# Fitting a nanobody to a bacterial acyltransferase

The surface covered by the nanobody lay toward the C-terminal end of a bacterial acyltransferase sequence. Its strands and loops presented a patch of prolines and other nonpolar side chains, bordered by lysines and acidic residues. All structures and outcomes here were computed, not measured, and real binding may differ.

Target: MNSVTIESDILLAVFVHITDHSHEYRKVGLPIRIQSVFSKGPVVIKKGAWLAFGCHVLSGVTVGEYSVVAANSVVTKDVPPYSVVAGNPAHIVSAYDFEEKCWKRVEKSAKG

Starting nanobody: EVQLVESGGGLVQAGGSLRLSCVASGIDIGSKYMAWYRQPPGNERDWVATIFGSSLIYADSVKGRFTVSRDNAKNTLYLQMNSLEPEDTATYYCWDAEDNIWGQGTLVTVSS

In silico complex, binder last:
Amino acid sequence: MNSVTIESDILLAVFVHITDHSHEYRKVGLPIRIQSVFSKGPVVIKKGAWLAFGCHVLSGVTVGEYSVVAANSVVTKDVPPYSVVAGNPAHIVSAYDFEEKCWKRVEKSAKG
Amino acid sequence: EVQLVESGGGLVQAGGSLRLSCVASGIDIGSKYMAWYRQPPGNERDWVATIFGSSLIYADSVKGRFTVSRDNAKNTLYLQMNSLEPEDTATYYCWDAEDNIWGQGTLVTVSS
């Protein structure tokens, strides 16, 4: 059983897409259209999140509290609370530092 | 290869304490955005706490009872859990949000 749960104080911009399932394609020799539908689990949008214009959220994803999904992003994995994710596939680009009281860019993992 | 391994879970009476460890290999946890999540039996994952640089952020349900810390010399993230209650029963996971790496989880059962 799959679901999409949207908590309070969410801002959803135009053309946001949230999907709790996808098509199975991995059986070689069968057309994709007849293979089963699958899901990686429910989608949860936590309190205070902002999903900007044109973003997509795939199955099994939790979008954390007070997070931002930047415009046109494709979210394939969980979004940390108090962070901004961007891209396709989306990755964390900044997070709020409560000690310094400012948003700080997040250093990307070693990809040249 | 990048790996996070949690330990320290177990059975504890209400009011008790546990300290969870998350040992990282293949990455330096340094000042990364690291988080603890928990998944109660039959429920979705809930955010517990975050450490990002010097910033510590806690979910309201654990604030004042749980403390997150890290020891960079041991490349280890800790979650000190005090005044445990039955609703704290869950599998606890550490998460490297920047690389999207989850540990295997450690089960905490709070009886009574």
């Amino acid at each position: 059983m799959n679901s999409v749960t949207i908590e309070s104080d969410i801002l959803l911009a135009v053309f946001v897409h949230i999907t709790d399932h996808s098509h199975e394609y991995r059986k070689v020799g069968l057309p994709i259209r007849i293979q089963s539908v699958f899901s990686k689990g429910p989608v949860v949008i936590k309190k205070g999140a902002w999903l900007a214009f044109g973003c997509h959220v795939l199955s099994g994803v939790t979008v954390g509290e007070y997070s931002v999904v930047a415009a046109n992003s494709v979210v394939t994995k969980d979004v940390p609370p108090y962070s901004v994710v961007a891209g396709n596939p989306a990755h964390i680009v900044s997070a709020y530092d409560f000690e310094e009281k400012c948003w700080k860019r997040v250093e990307k993992s070693a990809k040249g | 290869e990048v790996q996070l391994v949690e330990s320290g879970g177990g059975l504890v009476q209400a009011g008790g304490s546990l300290r969870l460890s998350c040992v990282a290999s293949g990455i330096d946890i340094g000042s990364k955005y690291m988080a603890w999540y928990r998944q109660p039996p039959g429920n979705e994952r809930d955010w517990v706490a975050t450490i990002f640089g010097s910033s510590l952020i806690y979910a309201d349900s654990v604030k004042g009872r749980f403390t997150v810390s890290r020891d960079n010399a041991k490349n280890t993230l800790y979650l000190q859990m005090n005044s445990l209650e039955p609703e704290d029963t869950a599998t606890y996971y550490c998460w490297d949000a920047e690389d999207n790496i989850w540990g295997q989880g450690t089960l905490v059962t709070v009886s009574s």

Numbering is sequential along each chain, not by an antibody scheme. At the outset, binder Tyr33 in CDR1 rested on target Pro80, Ile92 and Ala95, while binder Phe52 in CDR2 covered target Ala95, Lys104 and Val106. CDR3 and the framework also reached the target stretch from Lys77 to Tyr82. Each step applied one or more swaps to the current lead, the best design up to that point.

## Step 1: N100D

With N100D included, the binder was predicted to outbind the starting design. In CDR3, both the old asparagine and the new aspartate lay against target Lys77. The contact was unchanged, but a negative charge beside the lysine probably suited it better than a neutral amide. The swap was kept.

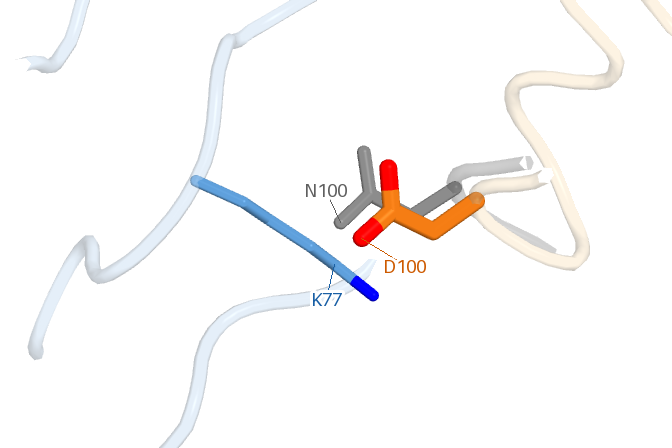
N100D beside target Lys77, with the old side chain gray, the new one orange and the target residue blue. Only one of the repeated predictions is pictured each time, with dashes for its possible hydrogen bonds; the text follows the consensus of the predictions, so the two can differ.

## Step 2: F52R+S55D

F52R+S55D sharply weakened predicted affinity. Binder Phe52 had covered target Ala95, Lys104 and Val106, while binder Ser55 touched target Asp97 and hydrogen-bonded to the backbone of target Phe98. The variant could not be placed reliably. Losing the ring or bringing two acids together could each have been responsible, and the pair was dropped.

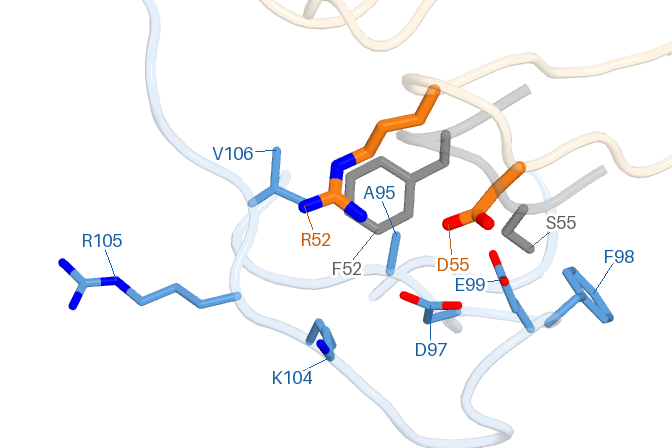
F52R+S55D with target Ala95, Asp97, Phe98, Lys104 and Val106.

## Step 3: E98V

In the computations, E98V was predicted to strengthen binding. Glu98 in the binder's CDR3 had leaned on target Val106, whereas valine met target Lys108. A small nonpolar side chain may have fitted the lysine's hydrocarbon stem better than a carboxylate fitted its former nonpolar neighbor. Val98 joined the current lead.

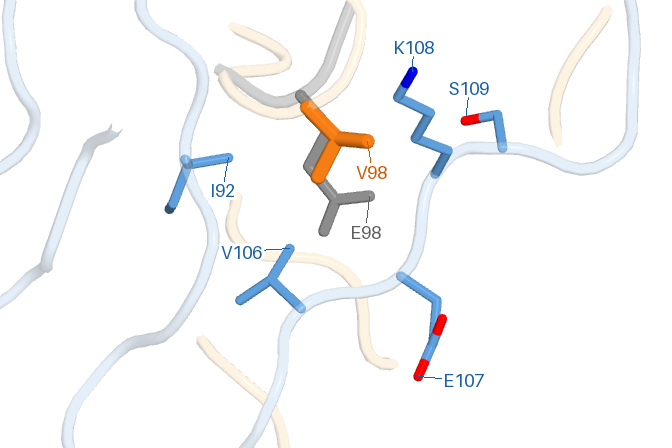
E98V near target Ile92, Val106 and Lys108.

## Step 4: F52E+V98W

A binder carrying F52E+V98W was expected to fall far short of the current lead. Binder Phe52 had by now spanned target Ala95, Tyr96, Asp97, Lys104 and Val106, and binder Val98 had touched target Lys108. No dependable arrangement emerged for the variant. An acid seemed a poor substitute for the ring, though tryptophan's bulk could also have contributed. Neither swap was kept.

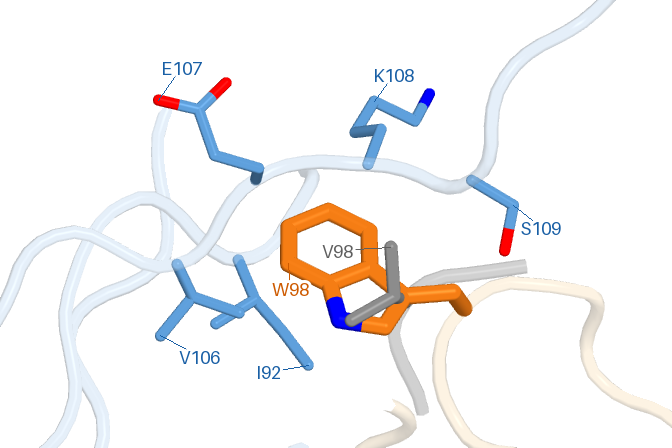
V98W near target Val106, Glu107, Lys108 and Ser109.

## Step 5: S54R+S55H

For S54R+S55H, modelled affinity dropped steeply. In CDR2, binder Ser54 had only grazed target Glu99, while binder Ser55 held its hydrogen bond to the target's Phe98 backbone. The new complex was too uncertain to interpret. Two large side chains may have crowded this close approach, and both serines stayed.

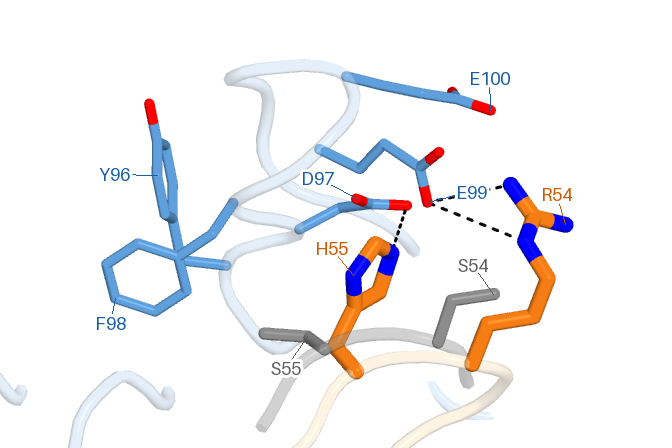
S54R+S55H beside target Asp97, Phe98, Glu99 and Glu100.

## Step 6: F52L

F52L alone was predicted to weaken binding greatly. Without the ring that had lain across the target strands bearing Ala95 and Lys104, the binder had no well-defined placement. Leucine is nonpolar too, so the site apparently needed the breadth or flatness of an aromatic side chain as well. The swap was discarded.

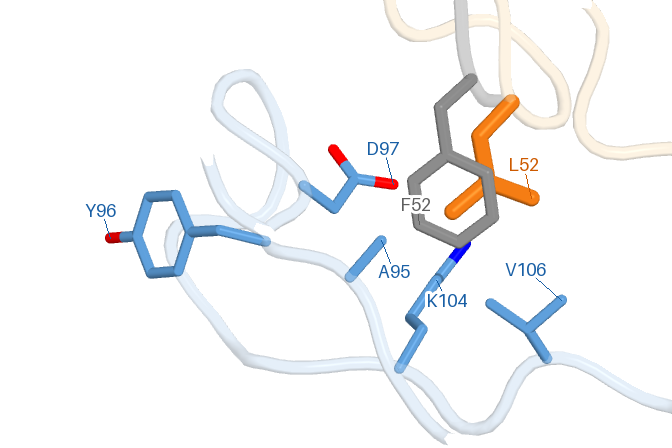
F52L among target Ala95, Tyr96, Asp97, Lys104 and Val106.

## Step 7: F52L+I57W

With F52L+I57W, the binder was expected to underperform the current lead. It adopted a different pose, in which binder Leu52 met target Tyr82 and Phe98, formerly the partners of binder Ile57. The new Trp57 lay against target Glu65, Pro81 and Tyr82 and hydrogen-bonded to that glutamate. These contacts apparently did not repay the loss of the original aromatic fit, and the pair was set aside.

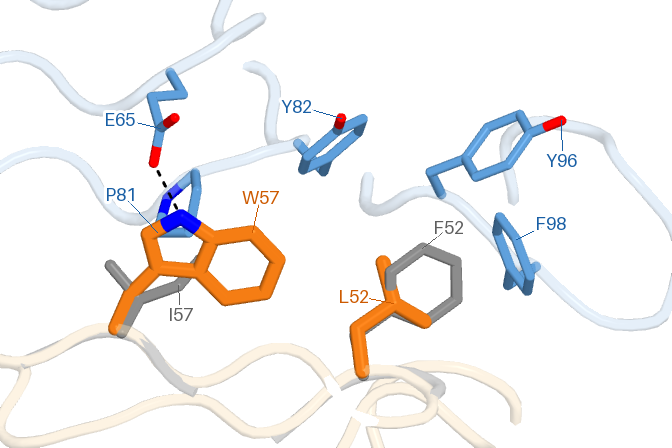
F52L+I57W with target Glu65, Pro81, Tyr82 and Phe98, the old binder laid onto the new pose.

## Step 8: F52D

F52D cut predicted affinity severely. No credible complex formed to replace the one built around binder Phe52. Aspartate is short and costly to strip of water, and it would probably have covered little of the patch while sitting near the like charge of target Asp97. Phenylalanine remained.

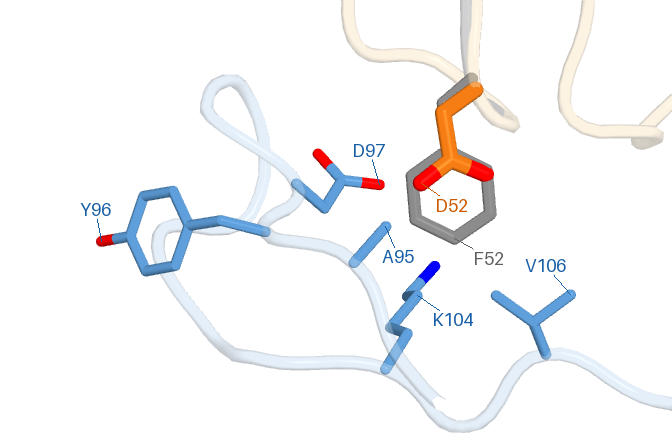
F52D laid onto the earlier design's pose, with target Ala95, Asp97, Lys104 and Val106.

## Step 9: A97S

The computations predicted much weaker binding for A97S. In CDR3, serine touched target Pro80 as alanine had, but elsewhere binder Lys32 lost a hydrogen bond to target Ser109. A hydroxyl may have been unwelcome against the nonpolar proline ring, although the contacts did not fully explain so large a loss. The swap was dropped.

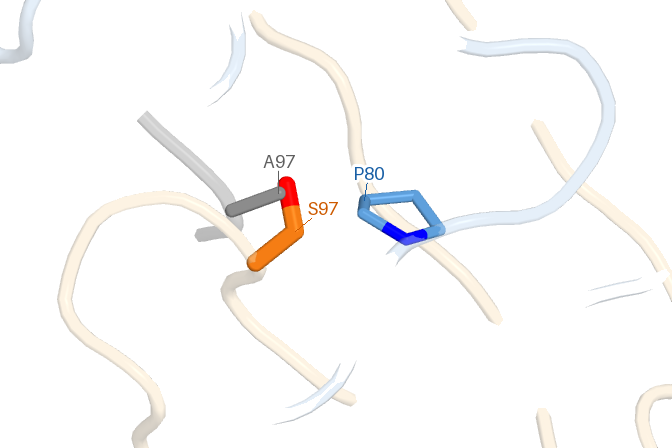
A97S beside target Pro80.

## Step 10: Y33F+F52G

Given Y33F+F52G, the binder was expected to trail the current lead by a wide margin. Binder Tyr33 had hydrogen-bonded to the backbone of target Pro81, presumably through the hydroxyl that phenylalanine lacks, and glycine removed the whole side chain at binder position 52. The variant's placement was unresolved. Earlier steps suggested that losing the ring could suffice, leaving the hydroxyl's value unknown. Both swaps were discarded.

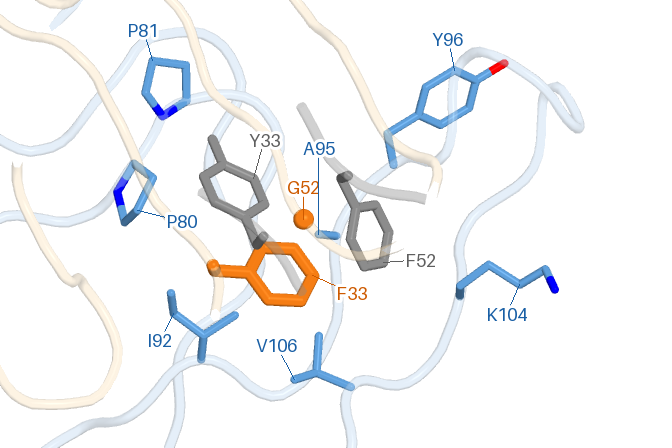
Y33F+F52G with target Pro80, Pro81, Ile92, Ala95 and Val106.

## Step 11: F52W+A97V

F52W+A97V improved predicted affinity. Binder Trp52 retained target Ala95, Asp97, Lys104 and Val106, and exchanged target Tyr96 for Arg105. Binder Val97 kept target Pro80 and also reached Ile92. Binder Tyr33 gained target Val106 but lost its hydrogen bond to target Pro81, and a salt bridge from binder Asp60 to target Lys47 disappeared.

Fuller coverage of nonpolar surface plausibly outweighed those polar losses, though neither swap could be credited separately. Both were carried forward.

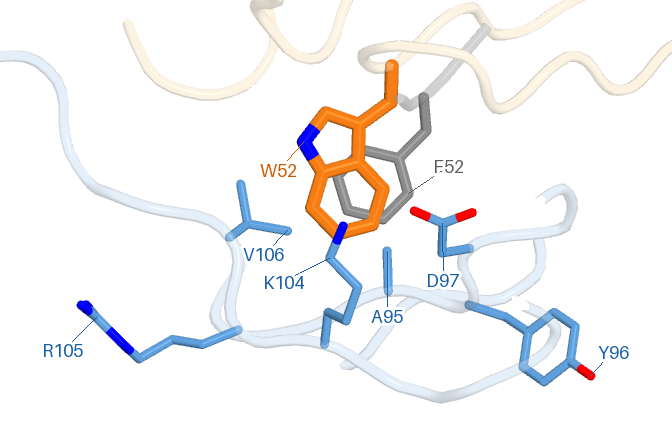
F52W among target Ala95, Asp97, Lys104, Arg105 and Val106.

## Step 12: K32T+G53R

K32T+G53R was computed to strengthen binding. Binder Gly53 had made no lasting contact, whereas arginine formed salt bridges with target Asp97 and Glu100, despite the nearby positive charge of target Lys104. Binder Thr32 only brushed target Ser109, to which lysine had hydrogen-bonded, but binder Asp28 and Ser31 gained hydrogen bonds to the backbone of target Ala110.

Binder Trp52 and Ile57 lost touch with target Arg105 and Tyr82, respectively. The new polar contacts probably more than compensated, and the swaps entered the current lead together.

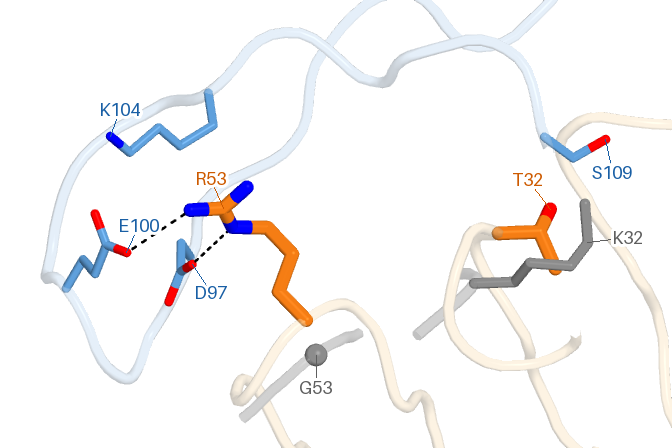
K32T+G53R with target Asp97, Glu100, Lys104 and Ser109.

## Step 13: G26N

With G26N, the binder was predicted to track the current lead closely. Gly26 in CDR1 had skimmed target Lys111 and Gly112, and asparagine made a backbone-to-backbone hydrogen bond with the latter. Target Lys111 gained a contact with binder Val2 and a salt bridge with binder Asp99, while binder Val98 left target Lys108. Contacts with a possibly mobile chain end may have been worth little. The swap was not adopted.

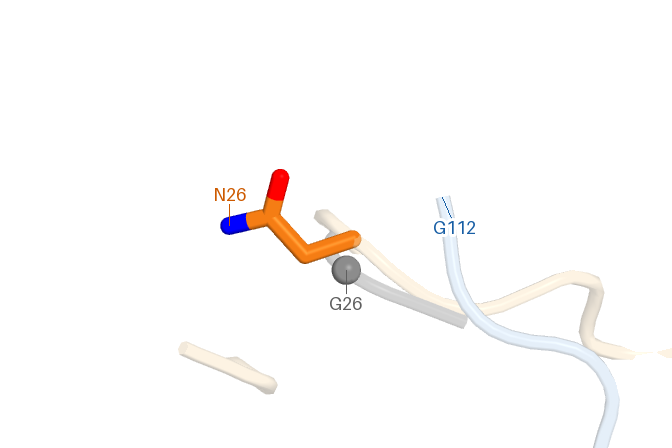
G26N beside target Gly112.

## Step 14: I57T

I57T left predicted affinity about where it was. At this CDR2 position, threonine rested on target Phe98 as isoleucine had. Both branch at the beta carbon, and the smaller residue apparently supplied enough surface. The current lead kept isoleucine.

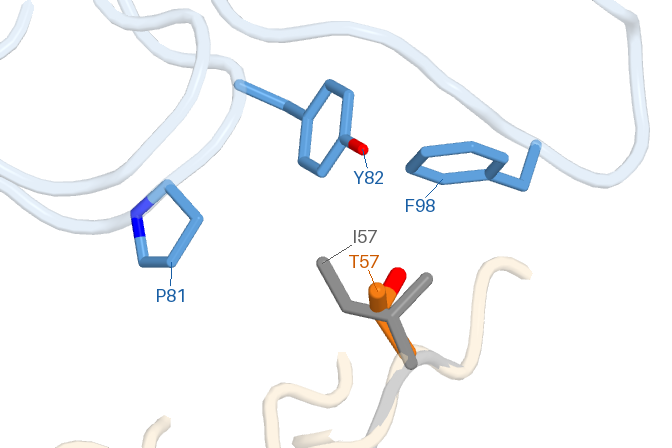
I57T near target Pro81, Tyr82 and Phe98.

## Step 15: D28S

D28S was predicted to leave binding essentially unchanged. In CDR1, serine preserved both the packing against target Ala110 and the hydrogen bond to it. That bond joined two backbones, which probably explained the indifference to the side chain. Aspartate stayed.

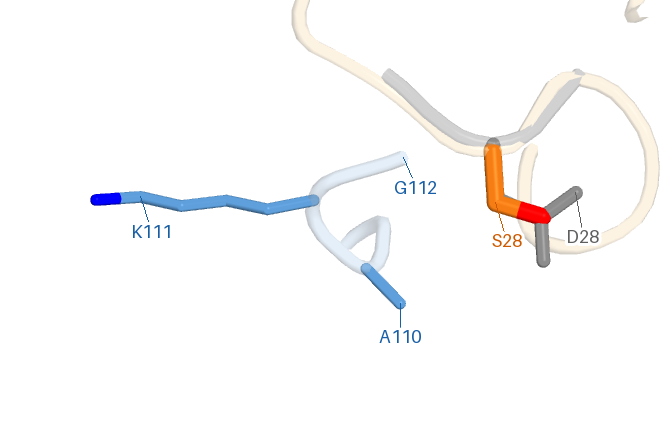
D28S beside target Ala110, Lys111 and Gly112.

## Step 16: Y33Q+S55T

A binder bearing Y33Q+S55T was expected to bind less well than the current lead. Binder Tyr33 had pressed on target Pro80, Ile92, Ala95 and Val106, whereas glutamine made only glancing contacts in that area. Binder Thr55 kept the backbone hydrogen bond to target Phe98, packed against that residue and hydrogen-bonded to target Asp97. Binder Val98 lost target Lys108. Removal of the tyrosine ring seemed the likelier cause, though it was not isolated, and neither swap was kept.

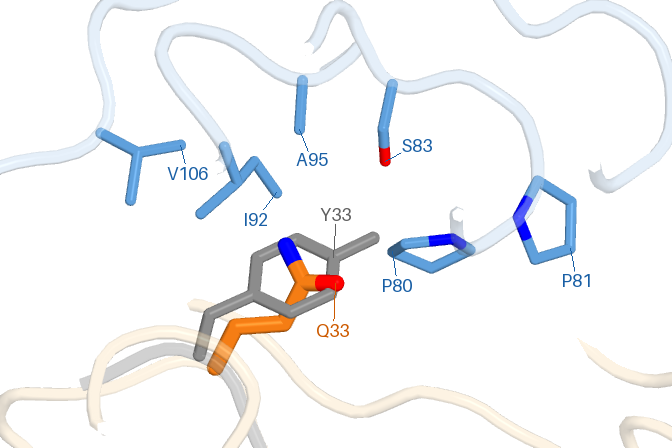
Y33Q among target Pro80, Ser83, Ile92, Ala95 and Val106.

## The resulting design: K32T+F52W+G53R+A97V+E98V+N100D

The best design overall was the one reached in step 12. It was predicted to bind far better than the starting nanobody, and its interface was modelled with confidence.

Final nanobody: EVQLVESGGGLVQAGGSLRLSCVASGIDIGSTYMAWYRQPPGNERDWVATIWRSSLIYADSVKGRFTVSRDNAKNTLYLQMNSLEPEDTATYYCWDVVDDIWGQGTLVTVSS

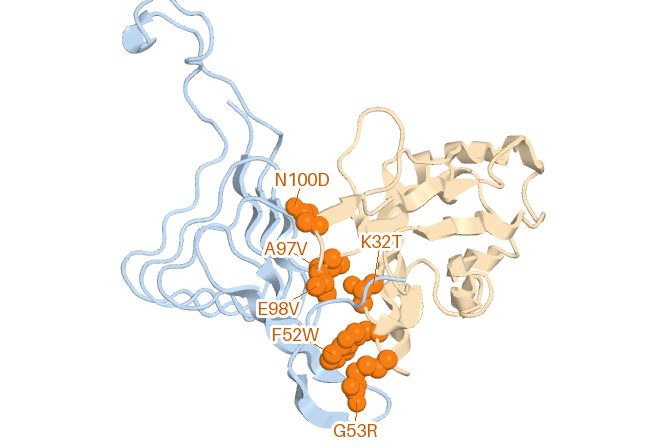
The whole final complex, with the target pale blue, the binder pale orange and the side chains that differ from the start as orange spheres.

## What the target wanted from a binder

The predictions favored an aromatic core over the target's nonpolar patch. The clearest requirement was phenylalanine or tryptophan at binder position 52, against target Ala95, Lys104 and Val106. Binder Tyr33 and a small nonpolar residue at 97 covered target Pro80 and its surroundings, flanked by binder Trp47 and Trp95. Valine was preferred to glutamate at binder position 98.

Around that core, the favored designs matched charges: binder Arg53 faced target Asp97 and Glu100, and binder Asp100 ended in a salt bridge with target Lys77. Binder Ser55 and CDR1 supplied hydrogen bonds to the target backbone, while binder positions 26, 28 and 57 tolerated the single swaps tried.

The predictions argued against nonaromatic residues at binder position 52 and serine at 97. On the weaker evidence of paired swaps, they also discouraged removing the ring at 33 or placing bulky residues at both 54 and 55.